The target is a C-type lysozyme inhibitor domain-containing protein from Pseudoalteromonas.

Target sequence: MRVLVYFLLVGLIACSNNYQVSTINYKNLTKSQTFTLTSTCGDKVIAIKIEGYGNSTGSSVIHLMLNGEAYKSETLDGEFRFKWSGDWYSEKAIIRYIANSDSITNLTLSYRMECV

Starting nanobody, numbered sequentially along the chain: QVQLVESGGGLVQAGGSLRLSCAASGFTFSDYNMAWFRRAPGKEREFVAVILSEGDKTFYTDSVKGRFTISRDHAKNTVSLQMNSLRPEDTAVYYCAAKLPSLWGLEGFAYWGQGTRVTVSA

Co-folded model of the target and the binder:
């Protein structure tokens, strides 16, 4: 649906490589784990946008990590949606999912990096 | 009037240390991400380090990790770069720069200092 809207609004502009979003789907997460998001545009990253959505049967936690510490965090409970955006100066972004002991989580992460 | 004024550059032997300082005025210092860039002779400007307004979180380019430390003093409106274990390839003019975090993309570094020269001899 978003693609159709953009197509209608930008009839003279071709779809370009600056519209690169990577989407990752995780079903039935029951254990803590780490995801590594890699650059969508090259090695001189200056910004990142991350959107997460899905559902969880319990209060799980997800972190955007920076220098080994939680930088941004969300509690994942029930139907959830969150957005993180801002300056980012690394070709990798580490996401840490922390499972609640009885939680089952379905998570979609969509992200884009901007490079110079 | 916005000003970013760098100091602390000079000549040093490889393995030595320097501390750069950048005095900022003319804007609300705590709202800005503060960064150091450098330009070696004949090269394009490259990112070195940034300290974010949000929680003073830091990023470094890979070639300086473990050797350089960026910090800021909100009371004095200064950002500093402690450079240890210097190498000849660190020779460059170092620039202080400021960016509003709300701005997306390249043009967000709106304010730049005039630079301070660092020369590292072999």
């Amino acid at each position: 649906m978003r693609v159709l809207v953009y197509f209608l609004l930008v009839g003279l502009i071709a779809c370009s490589n600056n519209y690169q979003v990577s989407t990752i789907n995780y079903k039935n997460l029951t254990k803590s784990q780490t995801f590594t998001l890699t650059s969508t545009c090259g090695d001189k990253v200056i910004a990142i946008k991350i959107e997460g959505y899905g559902n969880s049967t319990g209060s799980s936690v997800i972190h955007l990590m920076l220098n080994g510490e939680a930088y941004k965090s969300e509690t994942l409970d029930g139907e959830f949606r969150f957005k993180w955006s801002g300056d980012w100066y690394s070709e990798k972004a580490i996401i840490r999912y922390i499972a609640n002991s009885d939680s089952i989580t379905n998570l979609t992460l969509s992200y884009r990096m901007e490079c110079v | 009037q916005v000003q970013l004024v760098e100091s602390g550059g000079g000549l040093v032997q490889a393995g030595g240390s320097l501390r750069l300082s950048c005095a900022a005025s003319g804007f609300t210092f705590s709202d800005y991400n503060m960064a150091w860039f450098r330009r070696a002779p004949g090269k394009e400007r490259e990112f070195v380090a940034v300290i974010l307004s949000e929680g003073d979180k830091t990023f470094y380019t890979d070639s300086v990790k473990g050797r350089f430390t960026i910090s800021r003093d909100h009371a004095k409106n200064t950002v500093s770069l402690q450079m240890n274990s210097l190498r000849p390839e660190d020779t460059a003019v170092y620039y202080c720069a400021a960016k509003l975090p709300s701005l997306w993309g390249l043009e967000g570094f709106a304010y730049w200092g005039q630079g301070t020269r660092v020369t590292v001899s072999a």

All structures here are predicted, and every effect on binding is computed from them rather than measured.

## Variant 1: G105W

Predicted affinity for the target improves after G105W. The original glycine, in the binder's CDR3 loop, only grazes target I46 and E114, and the tryptophan finds no consistent partner. Elsewhere, binder L52 now meets target Y89 and binder L106 reaches target E114, while binder K99 and W104 give up some packing. Any benefit seems to be indirect. This variant becomes the parent, the design on which further substitutions are made.

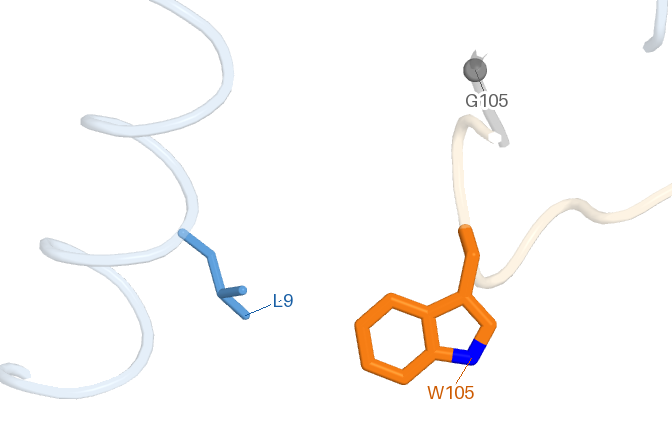
G105W near target L9, with the old binder laid onto the new pose, the old side chain in gray, the new one in orange and the target residue in blue. The close-ups each come from a single predicted structure, whose polar contacts are dashed; only those that persist from model to model count as bonds in the text.

## Variant 2: G55R and G108D

If you make G55R and G108D in the parent, predicted binding goes up. In CDR2, G55 has no lasting contact, whereas the arginine lies against target Y71 and hydrogen-bonds to its backbone. Position 108 in CDR3 has no stable partner before or after, though binder S102 gains a hydrogen bond to target D87. The arginine offers the more visible explanation, but this pair does not separate the two effects. Both substitutions carry forward.

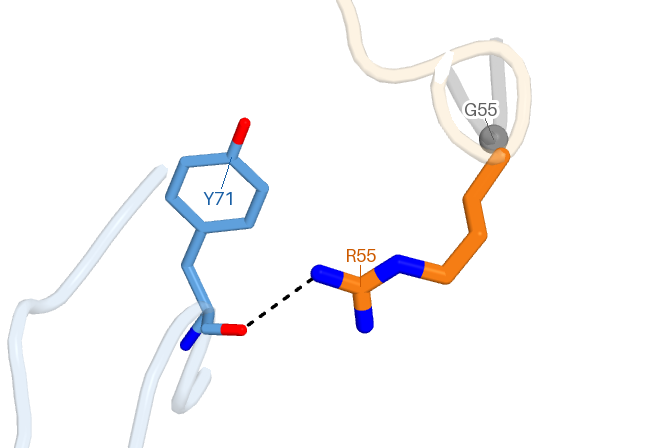
G55R beside target Y71.

## Variant 3: R55I and P101N

Compared with the parent, the variant with R55I and P101N is predicted to bind far worse. It cannot be placed reliably on the target, so its contacts are unknown. Isoleucine lacks the hydrogen-bonding groups that arginine offers target Y71, and replacing P101, which just brushes target D87, may loosen CDR3. Either could be responsible.

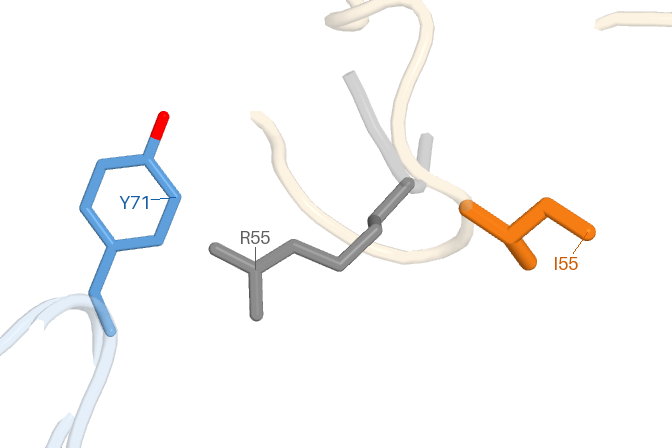
R55I with target Y71.

## Variant 4: R55V

Modelled affinity is sharply reduced after R55V alone. Valine keeps neither the packing against target Y71 nor the hydrogen bond to its backbone. Arginine has a long chain that can lie along an aromatic ring and a tip that donates hydrogen bonds, and a short, nonpolar branch apparently replaces neither. The parent keeps R55.

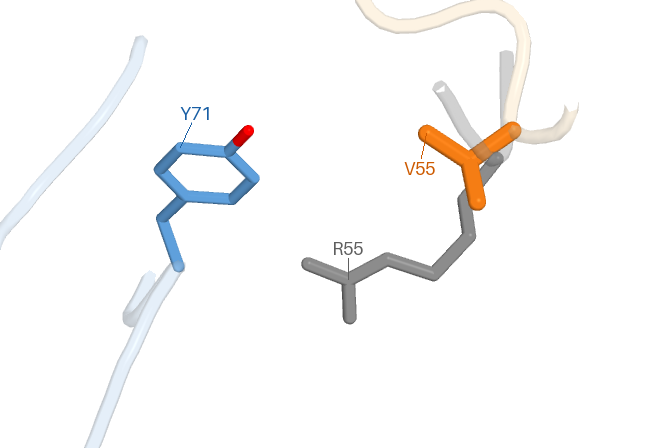
R55V next to target Y71.

## Variant 5: L52Y and F109L

Make L52Y and F109L together, and expected binding drops steeply. In the parent, L52 in CDR2 rests against target D87 and Y89, and F109 in CDR3 also leans on that tyrosine. The variant yields no trustworthy arrangement of the complex. Enlarging one neighbor of target Y89 while shrinking another may spoil the fit around its ring, and neither substitution is kept.

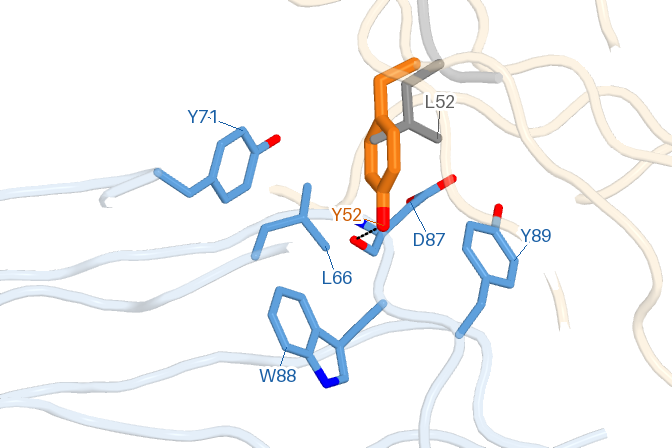
L52Y among target L66, Y71, D87, W88 and Y89.

## Variant 6: F59V and S102K

The variant carrying F59V and S102K is computed to bind much worse than the parent. Binder F59, in CDR2, covers a hydrophobic patch of target L66, W88 and Y89, while binder S102, in CDR3, hydrogen-bonds to target D87. Valine offers less surface, and lysine may be too long for the serine's place despite its attraction to aspartate. With no dependable model of the complex, both ideas remain guesses.

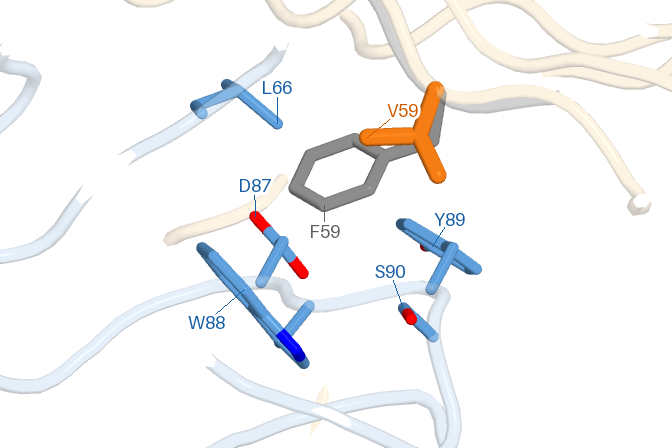
F59V laid onto the parent's pose, with target L66, W88 and Y89 among the residues drawn.

## Variant 7: E54N

Predicted affinity is reduced after E54N. The parent's glutamate, in CDR2, sits against target Y71, hydrogen-bonds to it and forms a salt bridge with target K72. Asparagine retains only the hydrogen bond. Since it is both shorter and neutral, the loss suggests that reach, negative charge or both matter here. E54 stays.

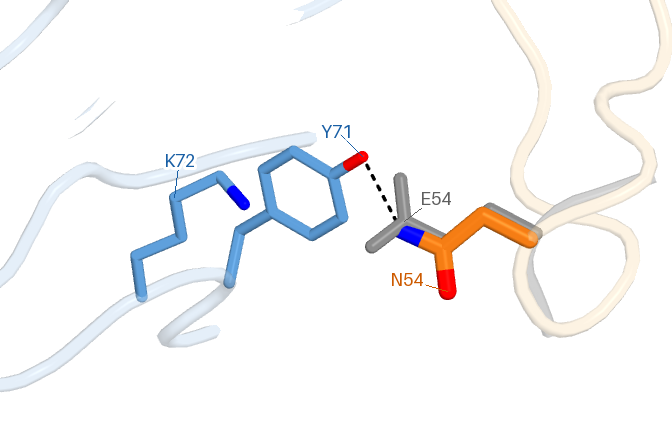
E54N with target Y71 and K72.

## Variant 8: V50Y

If you make V50Y, modelled binding goes down a long way. The small CDR2 valine nestles against target Y89, which binder F47, L52, F59 and F109 also touch. No convincing bound position emerges with tyrosine. A plausible reading is that this crowded spot has no room for another ring.

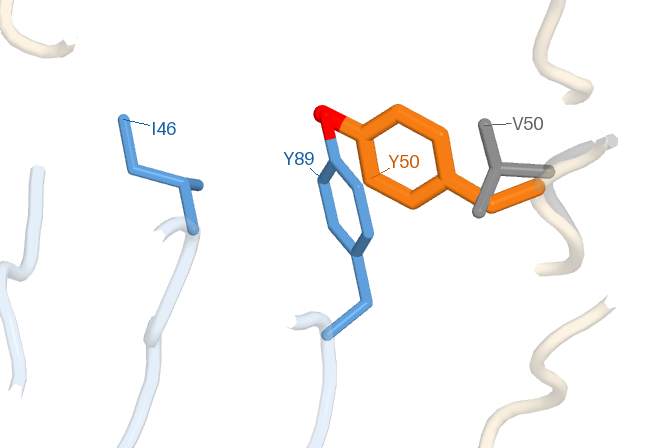
V50Y overlaid on the parent's pose, with target I46 and Y89.

## Variant 9: F59W

Set against the parent, F59W is predicted to bind far worse. The phenylalanine contacts target L66, W88 and Y89, but the variant's placement is too uncertain to say what tryptophan does. Being aromatic and hydrophobic seems insufficient for this patch, which may need the particular size and shape of a phenyl ring.

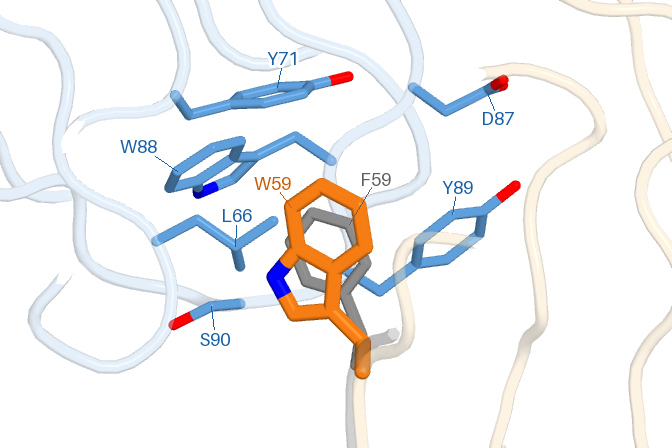
F59W near target L66, Y71 and the stretch from D87 to S90.

## Variant 10: E54V and F109M

Computed affinity falls heavily after E54V and F109M, and the binder's position becomes uncertain. Valine cannot reproduce the glutamate's salt bridge to target K72 or its side-chain hydrogen bonding near target Y71. Methionine puts a flexible chain where a flat ring meets target Y89. Both could hurt, and their shares cannot be separated.

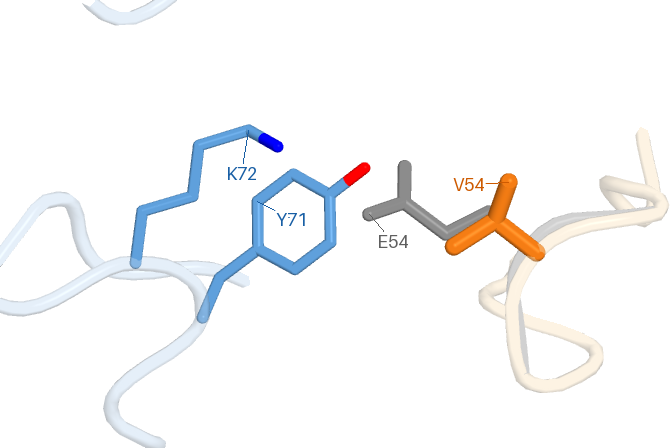
E54V placed on the parent's pose, beside target Y71 and K72.

## Variant 11: P101V

Introduce P101V, and predicted binding goes down. Proline and valine both only skim target D87. Nearby, binder N33 in CDR1 gains a hydrogen bond to target Y89, and binder L52 loses its packing against target D87. This exchange does not clearly explain the result. Proline's constrained backbone may help hold CDR3 in shape, and it remains in the parent.

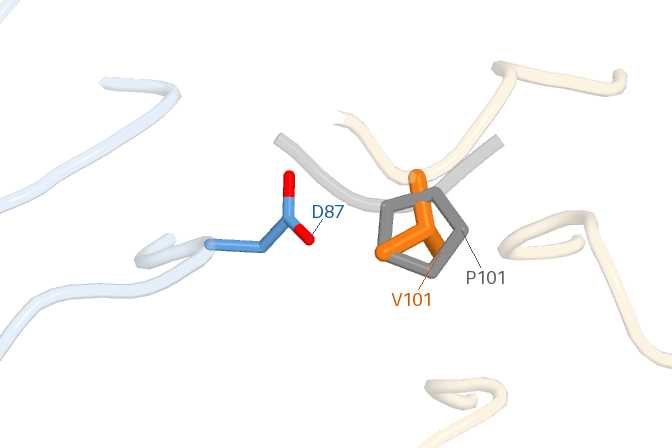
P101V beside target D87.

## Variant 12: E54V and P101R

The variant with E54V and P101R is expected to bind far worse than the parent. Binder V54 hardly reaches target Y71, and both the hydrogen bond there and the salt bridge to target K72 disappear. Binder R101 might seem a natural partner for target D87, yet it only brushes it, as proline does. Binder L106 adds contact with target A47 and E114, apparently too little to compensate.

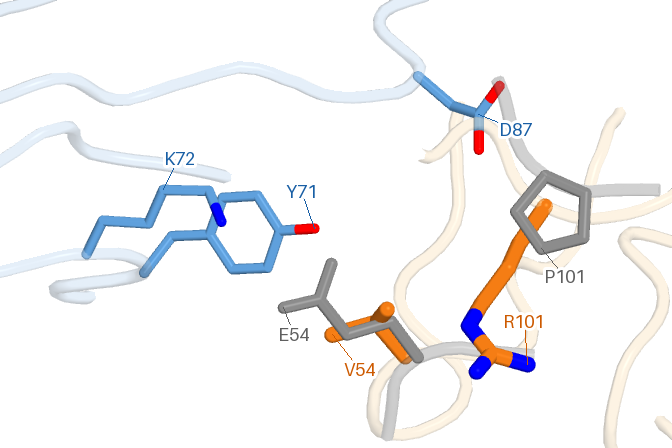
E54V and P101R with target Y71, K72 and D87.

## Variant 13: L52Y

Predicted affinity is greatly reduced after L52Y on its own. Where leucine fits against target D87 and Y89, tyrosine leaves the complex without a credible geometry, perhaps because its ring is too bulky. This substitution could therefore account for the result of variant 5, though that does not show F109L to be harmless.

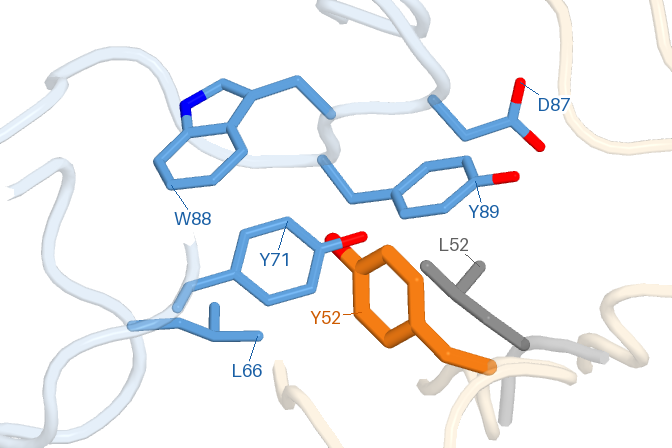
L52Y shown with target L66, Y71, D87, W88 and Y89.

## Variant 14: R55K and F59L

If you make R55K and F59L, computed binding drops sharply, with no reliable structure to inspect. Lysine preserves the positive charge near target Y71 but lacks arginine's flat, hydrogen-bonding tip. Leucine preserves hydrophobicity for target L66, W88 and Y89 but lacks a ring. At least one of these positions seems to need more than the same broad class of side chain.

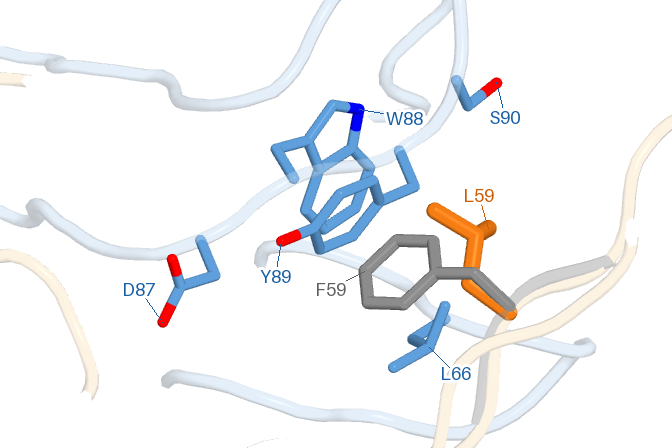
F59L superimposed on the parent's pose, with target L66 and D87 through S90.

## Variant 15: T58W and F109Y

Weighed against the parent, the variant with T58W and F109Y is predicted to bind better. In CDR2, tryptophan keeps the threonine's backbone hydrogen bond to target N67 and adds packing against that residue. In CDR3, tyrosine's hydroxyl offers a polar group, and packing against target Y89 gives way to a hydrogen bond.

The neighbors adjust too. Binder R55 gains a hydrogen bond to the backbone of target A70, while binder K57 bonds to the backbone of target L66 and settles against target N67. Binder L52 loses its packing with target D87. Neither substitution can be credited alone, and both enter the new parent.

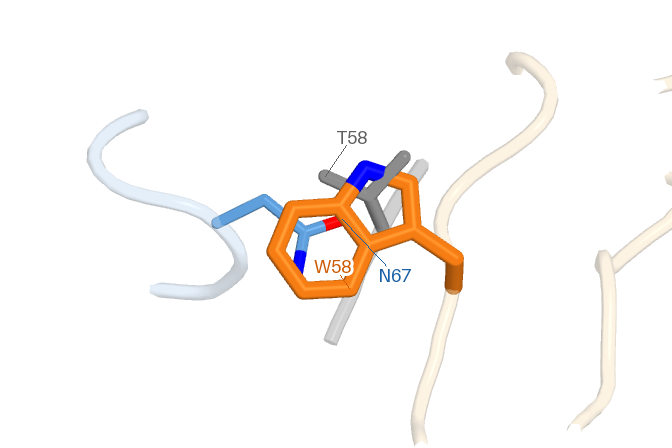
T58W beside target N67.

## Variant 16: R55A and S102H

Modelled affinity is much lower after R55A and S102H. Alanine gives up the arginine's hydrogen bonds to the backbone of target A70 and Y71, along with its packing, and histidine loses the serine's bonds to target D87. The binder shifts, bringing its W104 against target A47 and K49 but costing its K57 and L103 hydrogen bonds. The original residues may together help fix its orientation, and both stay.

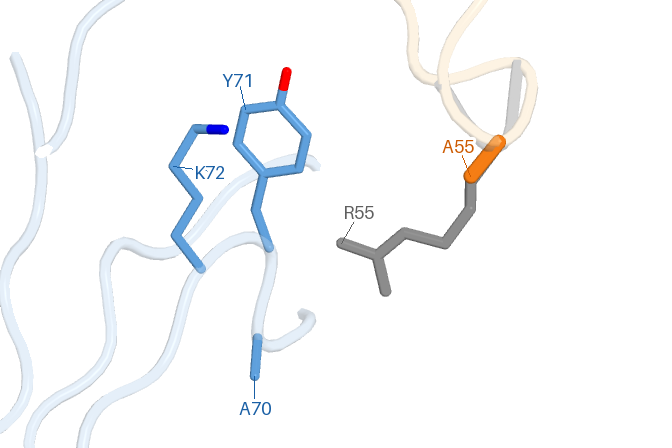
R55A with target A70, Y71 and K72.

## Variant 17: K57A and Y109D

Make K57A and Y109D, and predicted binding falls a long way. In CDR2, alanine still touches target L66 and Y71, but loses the lysine's salt bridge to target E69, hydrogen bond to target L66 and contact with target N67. Aspartate, probably too short to replace tyrosine, has no lasting contact with target Y89. The binder also moves, losing interactions between CDR3 and target I46, S85 and D87. Neither substitution is retained.

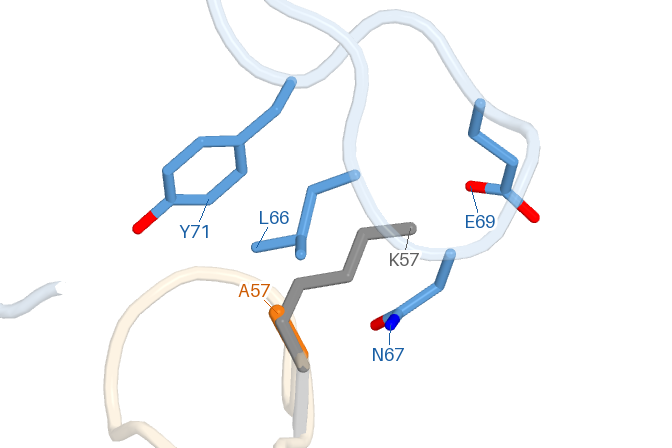
K57A among target L66, N67, E69 and Y71.

## Variant 18: W58K and L106I

Relative to the parent, the variant with W58K and L106I is computed to bind far worse. Binder K58 keeps the backbone hydrogen bond to target N67 but loses the packing, and the contacts that binder R55 and K57 gain in variant 15 vanish. In CDR3, isoleucine touches target I46 and E114 just as leucine does. The pattern suggests that tryptophan helps seat CDR2, although a cost from L106I cannot be excluded.

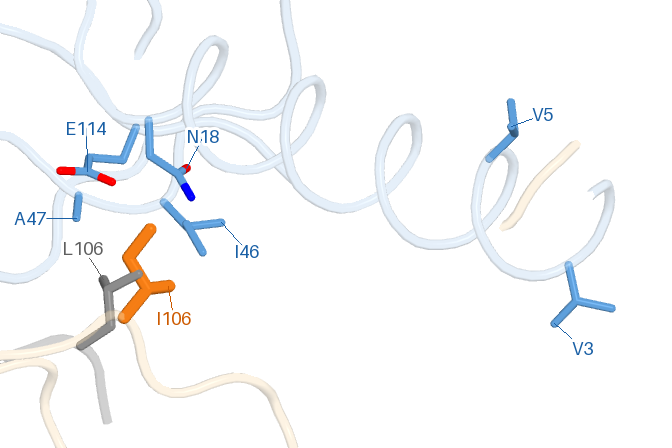
L106I with target residues including I46, A47 and E114.

## The best design

Variant 15 ranks best overall, carrying G55R, T58W, G105W, G108D and F109Y. It is predicted to bind far better than the starting nanobody, and its interface is modelled with confidence.

Final sequence: QVQLVESGGGLVQAGGSLRLSCAASGFTFSDYNMAWFRRAPGKEREFVAVILSERDKWFYTDSVKGRFTISRDHAKNTVSLQMNSLRPEDTAVYYCAAKLPSLWWLEDYAYWGQGTRVTVSA

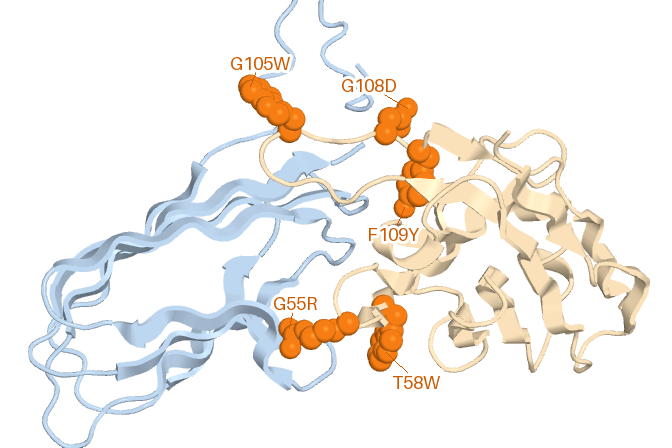
The whole final complex, with the target in pale blue, the binder in pale orange and side chains that differ from the start as orange spheres.

## What this target wants

Along target L66 to K72, the predictions favor a CDR2 that combines packing with polar bonds. That means glutamate at binder position 54 for target K72, arginine at 55 for target Y71 and the adjacent backbone, lysine at 57 for target E69, and tryptophan at 58 against target N67. Single substitutions support the choices at 54 and 55, while the evidence at 57 and 58 comes from pairs.

Around target Y89, they favor closely fitted hydrophobic side chains: binder V50, L52 and F59, alongside the untested framework residue F47. Binder Y109 adds a hydrogen bond. Target D87 takes polar or positive partners in binder N33, K99 and S102, while binder L103, W104 and L106 extend the interface to target S85, K83 and I46, respectively. Binder P101 and W105 are favored without clear support from direct contacts, and the contribution of binder D108 is unresolved.

The predictions argue against larger rings at binder positions 50, 52 and 59, and against shorter, neutral residues at 54 and 55. Even a substitution as conservative as F59W can carry a large predicted cost, so match shape as carefully as chemistry.